# A minibinder and its variants against a bacterial thioesterase

The starting design is a 71-residue minibinder that lays its first strand alongside a strand of its target, a bacterial thioesterase, and rests its second helix against a target helix.

Target sequence: MAFVSSFRHHVRSYELDPYGHVNNAVHMQWLEHGRSRLLQDKGFDFTNVEDRWGVRFVTASVKIDYKASLLLDDDVEVTTTVARFGRTSVTLQQQIVRRDPDGSRTLAGAGQCVIVFTDPTMTQPVPIPDGFKELYA

Starting binder sequence: GDKSIELVPRLEGGRIKTLRVTIIDKAGKETIAVLERDNPETSERALRQARAENSPKKVAVIEFHYAFMMR

Binder K3, I5 and L7 form backbone hydrogen bonds with target Y66, I64 and V62, respectively. On the binder's helix, K57 makes a salt bridge with target D17, while F64 and H65 together cover target A25, M28 and Q29.

All structures and outcomes here are computed predictions rather than experimental measurements. Each variant changes the binder and is compared with the baseline, the best design so far.

## E to D at position 6, F to M at position 64

In which direction do these changes shift predicted affinity?

Result: Downward; affinity likely drops. In the baseline, binder E6 lies against target K63, and binder F64 against target A25 and Q29. The variant cannot be placed reliably on the target, so its contacts offer no explanation. Neither change is kept.

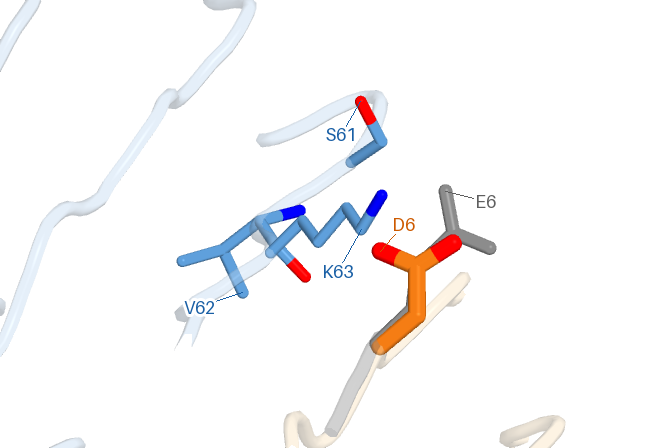
E to D at position 6, overlaid on the baseline pose near target S61, V62 and K63, with the old side chain gray, the new one orange and target residues blue. The close-ups each come from a single predicted structure, whose polar contacts are dashed; the text goes by what most predictions agree on, which may be fewer bonds.

## L to Y at position 11, F to Y at position 64

What do these two tyrosines do to modelled affinity?

Result: They raise it greatly in the model. Binder L11 touches target M122, whereas Y11 meets target V58 and hydrogen-bonds to the backbone of target T59. Binder Y64 still covers target A25 and Q29, adding a hydrogen bond to the latter, while binder H65 leaves target A25.

Tyrosine may help by combining ring packing with a hydrogen-bonding hydroxyl, though the two contributions cannot be separated. Both enter the baseline.

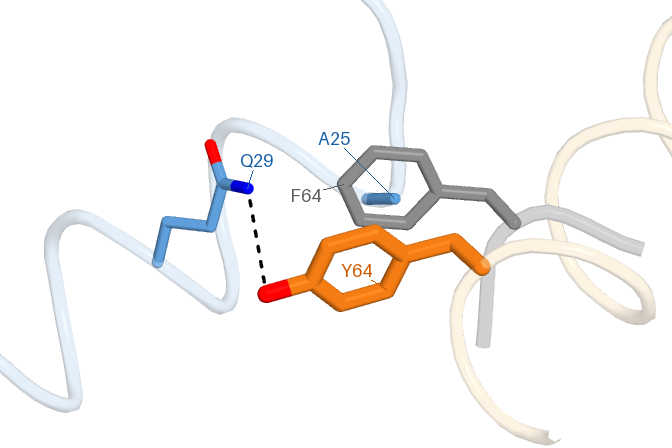
F to Y at position 64, beside target A25 and Q29.

## F to Y at position 68, R to S at position 71

Can this pair be regarded as beneficial for engaging the target?

Result: No, it is predicted to be inconsequential. Binder Y68 gains a hydrogen bond to target E32 where F68 has no stable contact, and binder Y11 picks up target M122. Neither residue at position 71 holds the target steadily. The extra contacts bring no clear advantage, and the baseline stands.

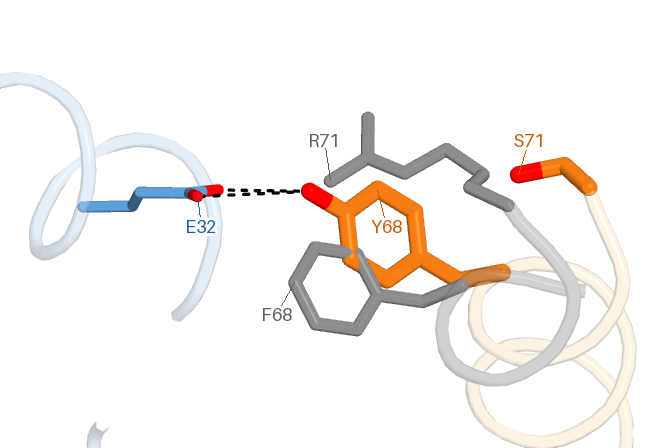
F to Y at position 68 and R to S at position 71, with target E32.

## D to I at position 2

Is the binder improved by isoleucine in this loop?

Result: It appears so; predicted binding is far stronger. Binder D2 hydrogen-bonds to target N24, whereas I2 nestles against both N24 and Y66 of the target. Elsewhere, binder Y11 gains packing against target T59, and binder I5 loses target N24.

A nonpolar side chain probably suits the target's aromatic ring better than a charged one, which is costly to withdraw from water. I2 joins the baseline.

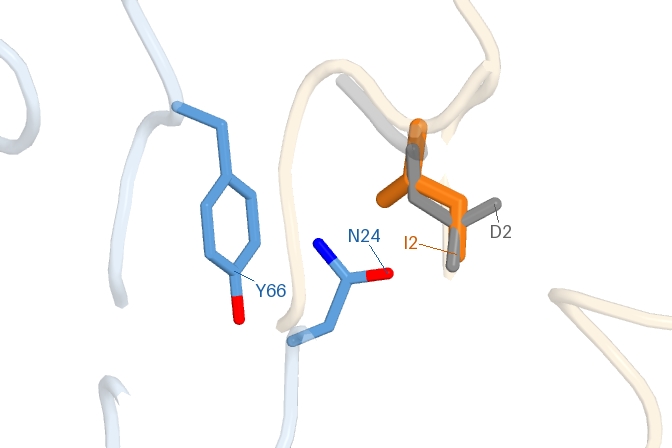
D to I at position 2, beside target N24 and Y66.

## I to M at position 2

Could you say whether methionine here improves affinity?

Result: No, predicted affinity drops. Binder I2 sits firmly against target N24 and Y66, but M2 only grazes them. Both side chains are nonpolar, so shape seems to matter too: branched isoleucine may fit better than long, flexible methionine. I2 stays.

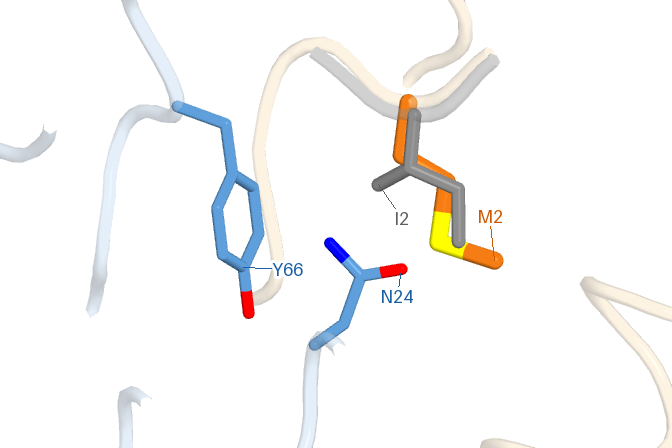
I to M at position 2, beside target N24 and Y66.

## I to V at position 5, H to A at position 65

Which way does predicted affinity move with these smaller side chains?

Result: Upward; affinity likely rises. Binder V5 retains the backbone bond to target I64 and the contact with target Y66, but gives up target M28. Binder H65 only brushes that methionine, and A65 has no lasting contact. Binder P56 and K57 now meet target Y19, while binder Y64 gains target M28 and loses its hydrogen bond to target Q29.

Less bulk may let the helix settle more favorably, although neither change can be credited alone. Both are carried forward.

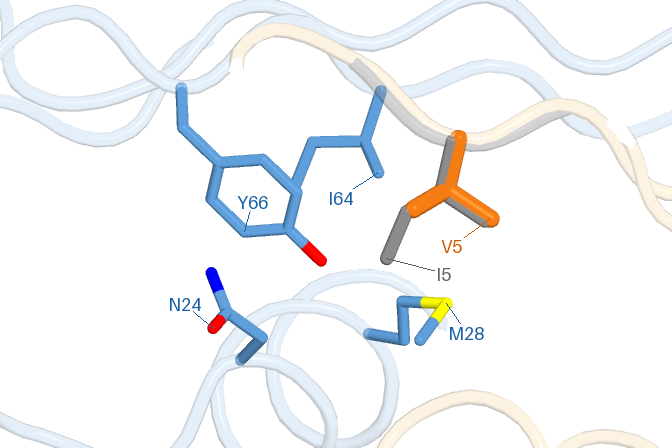
I to V at position 5, among target N24, M28, I64 and Y66.

## K to E at position 3, K to N at position 57

What does replacing these lysines do to affinity?

Result: It leaves computed affinity about the same. Binder E3 keeps the backbone bond to target Y66. Binder N57 trades the salt bridge with target D17 and the contact with target Y19 for packing and hydrogen bonds at target D17 and N24, the latter bond through the backbone. Binder V61 gains target N24, and binder Y64 loses target A25. The new polar contacts may offset the old; the baseline is unchanged.

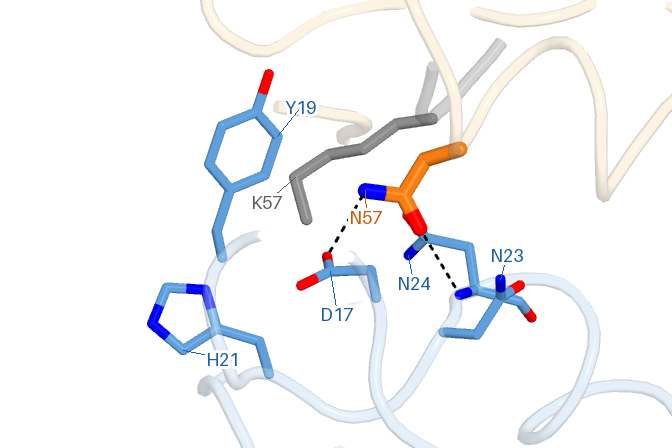
K to N at position 57, near target D17, Y19, H21, N23 and N24.

## K to E at position 3, I to V at position 32

Do these changes count as beneficial for binding?

Result: No, their predicted effect is negligible. Binder position 3 bonds to target Y66 through its backbone, which plausibly explains why charge reversal is tolerated. Neither I32 nor V32, in the binder's third strand, has a steady target contact. Binder K26 gains a hydrogen bond to the backbone of target Y66, but the variant is not adopted.

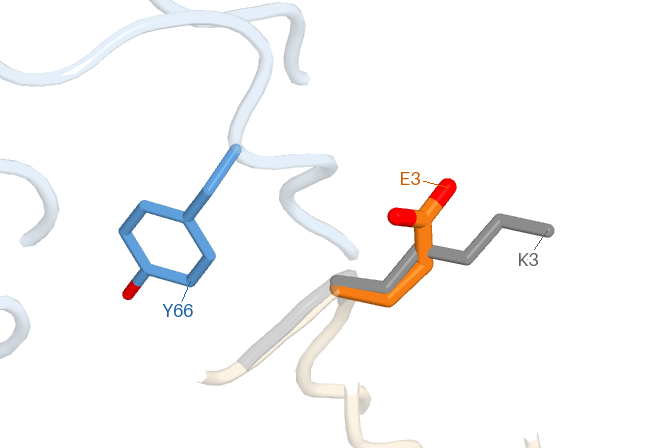
K to E at position 3, beside target Y66.

## N to I at position 54, Y to W at position 64

Is the binder improved by this combination?

Result: It appears not; modelled binding worsens. Binder W64 covers target A25, M28 and Q29 as Y64 does, but lacks the tyrosine's hydrogen bond to target E32. Binder loop residue N54 skims target Y19, whereas I54 has no stable contact, and binder P56 and K57 also lose Y19. Either site could account for the decline, and both changes are dropped.

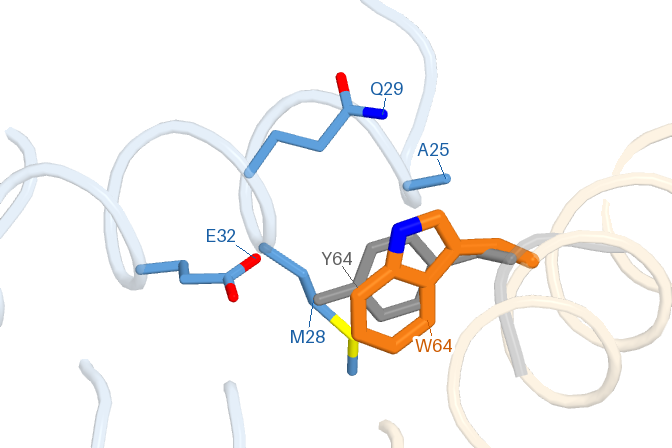
Y to W at position 64, with target A25, M28, Q29 and E32.

## I to T at position 2, K to I at position 57

Can you tell whether these changes improve affinity?

Result: No, affinity is expected to drop. Binder T2 keeps contact with target Y66 and adds a hydrogen bond to target N24. Binder I57 leans on target N24 but forfeits the lysine's links to target D17 and Y19. Binder P56 also loses target Y19, and binder Y64 loses target A25. The missing salt bridge and a more polar position 2 may both contribute. The baseline holds.

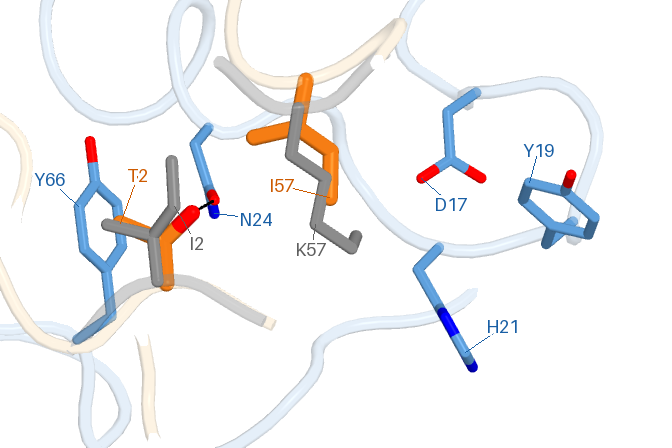
K to I at position 57 and I to T at position 2, with target D17, Y19, H21, N24 and Y66.

## V to M at position 8

In which direction does this longer side chain shift predicted affinity?

Result: Neither; affinity is likely unchanged. Binder V8, in the first strand, lightly touches target A60 and S61, while M8 rests more fully on S61. A small, polar serine may offer little nonpolar surface to reward the extra reach. V8 remains.

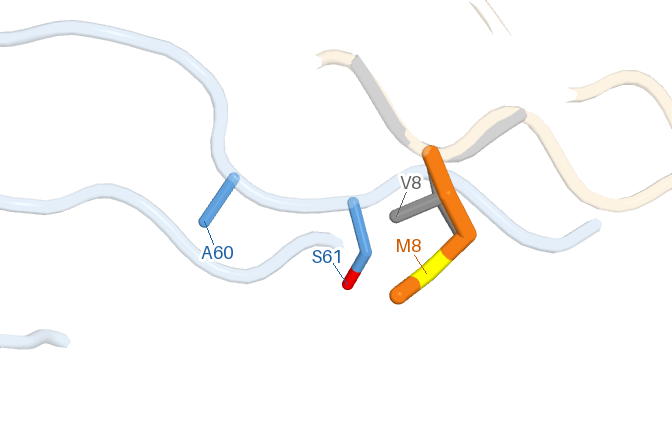
V to M at position 8, beside target A60 and S61.

## V to S at position 5, Y to H at position 11

What do these strand changes do to affinity?

Result: They reduce predicted affinity. Binder S5 preserves the backbone bond to target I64 and the contact with target Y66, adding a hydrogen bond to that tyrosine. Binder H11 keeps target V58 but loses both packing and hydrogen bonding at target T59. Histidine's shorter reach or serine's polarity could be responsible. Neither is retained.

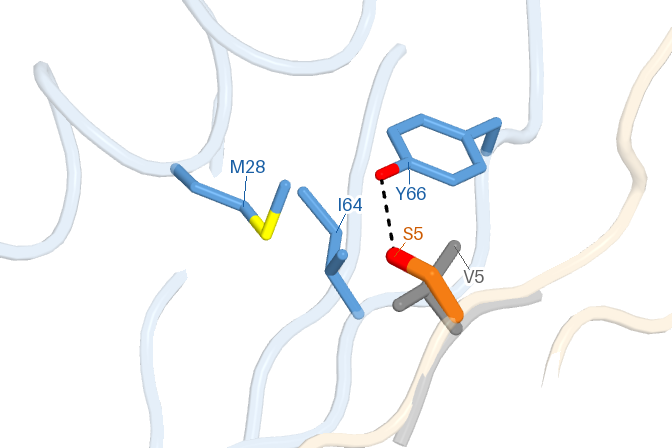
V to S at position 5, among target M28, I64 and Y66.

## K to L at position 57, V to F at position 61

Can these helix changes be considered beneficial?

Result: No, they are predicted to be strongly detrimental. Binder L57 loses the salt bridge to target D17 and the contact with target Y19, merely grazing target D17 and N24. Binder V61 touches target M28, and the larger F61 also reaches target A25, while binder Y64 loses its hydrogen bond to target E32. Lost charge pairing and crowding between the helices are both plausible causes. The baseline stays.

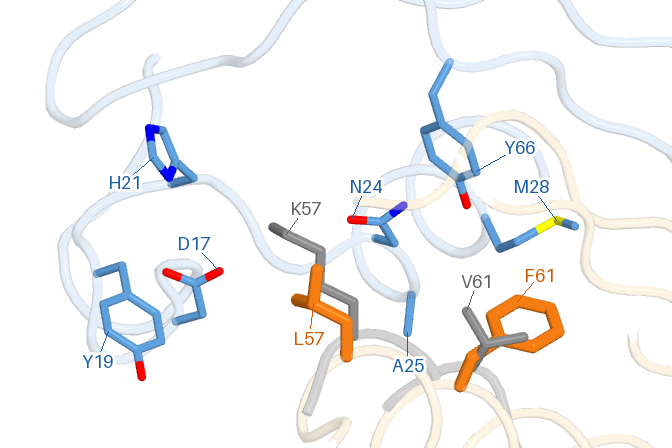
K to L at position 57 and V to F at position 61, with target D17, Y19, H21, N24, A25, M28 and Y66.

## E to D at position 6

Is the binder improved by the shorter acidic residue alone?

Result: It appears not; predicted binding hardly changes. Binder D6 lies against target K63 just as E6 does. This hints that methionine at position 64 lies behind the first variant's decline, although the baselines differ. E6 is kept.

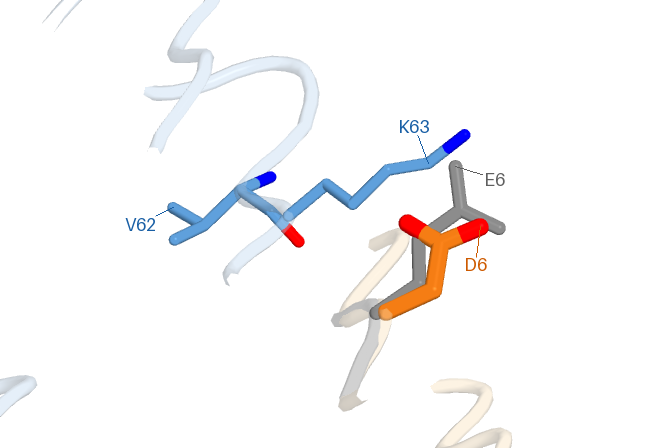
E to D at position 6, beside target V62 and K63.

## K to R at position 3, V to I at position 61

Would you say that these changes improve affinity?

Result: No, computed affinity is steady. Binder R3 maintains the backbone bond to target Y66. Binder I61 keeps target M28 and adds target N24, while binder K57 loses target Y19. Both changes preserve side-chain character, which may be why they are tolerated. Neither is carried forward.

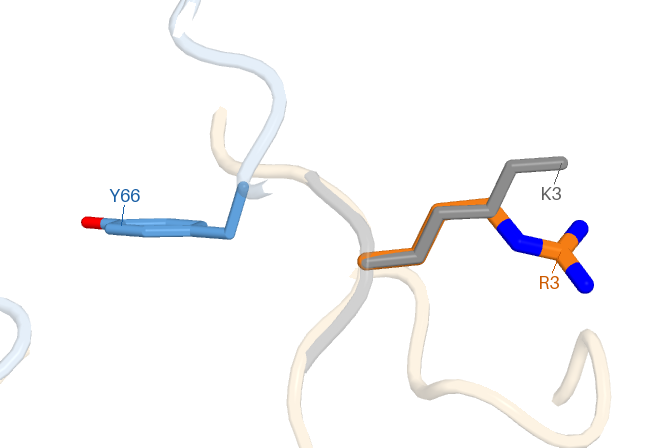
K to R at position 3, beside target Y66.

## I to V at position 24, T to D at position 31

Which way do these changes move predicted affinity?

Result: Neither way; it likely stays level. These positions lie in the binder's second and third strands and make no consistent target contact before or after, which fits the outcome. The baseline is retained.

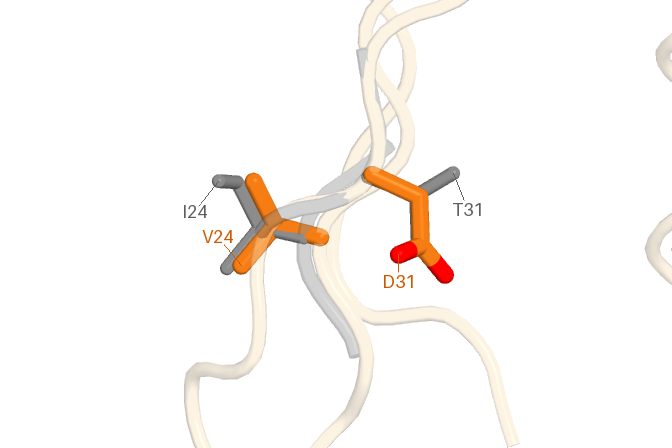
I to V at position 24 and T to D at position 31, with no target residue near enough to draw.

## I to L at position 2, A to I at position 60

What does this pair do to affinity?

Result: It leaves modelled affinity essentially alone. Binder I2 contacts target Y66 in this baseline, whereas L2 contacts target N24. Binder I60 presses against target N23 and A25, which A60 scarcely reaches. Binder L7 gains packing with target V62, and binder Y64 loses its hydrogen bond to target E32. Gains and losses may cancel, and neither change is kept.

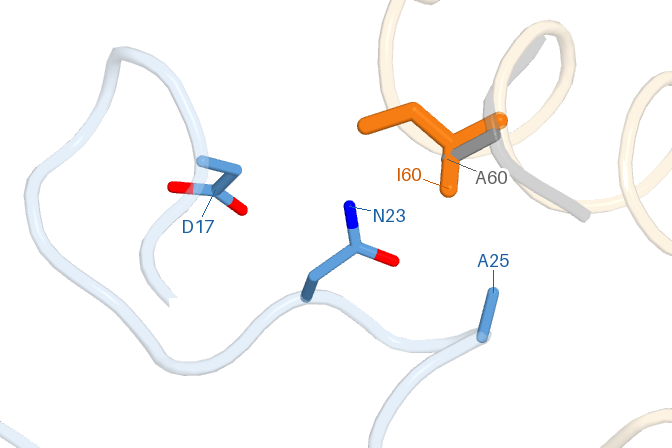
A to I at position 60, near target D17, N23 and A25.

## The best design and what the target favors

Best binder sequence: GIKSVELVPRYEGGRIKTLRVTIIDKAGKETIAVLERDNPETSERALRQARAENSPKKVAVIEYAYAFMMR

This design carries I2, V5, Y11, Y64 and A65 in place of the starting residues. Its interface is modelled with confidence, and it is predicted to bind far better than the start.

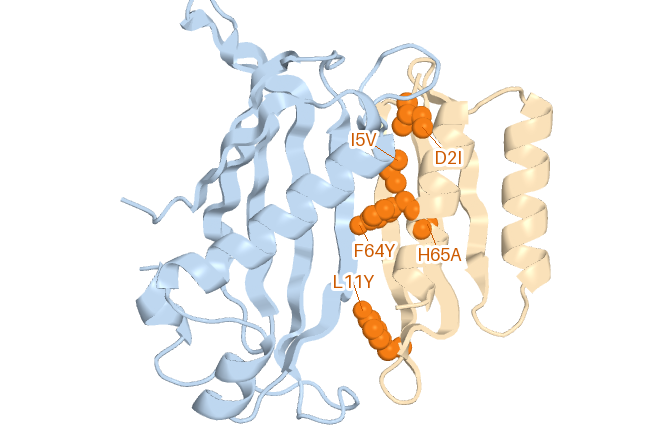
The final complex, with the target pale blue, the binder pale orange and side chains that differ from the start as orange spheres.

The predictions favor a binder strand whose backbone pairs with target Y66, I64 and V62 through positions 3, 5 and 7. Side chains at positions 3, 6 and 8 tolerate the alternatives tried. The clearest preference is for a branched, nonpolar residue at position 2, especially isoleucine, beside target Y66. At the strand's other end, binder Y11 supplies packing and a hydrogen bond around target V58 and T59.

On the helix, the predictions favor tyrosine at position 64 over target A25, M28 and Q29, a modest nonpolar residue at position 61, and a residue at position 57 that can bond with target D17, such as lysine or asparagine. Small, nonpolar V5 and A65 are favored together. In the final model, binder P56 and F68 also touch target Y19 and T59, respectively, and binder R71 forms a salt bridge with target E32.

The predictions disfavor aspartate or methionine at position 2. With less certainty, because the evidence comes from paired changes, they also argue against threonine at 2, serine at 5, histidine at 11, isoleucine at 54, nonpolar residues at 57, phenylalanine at 61, and methionine or tryptophan at 64.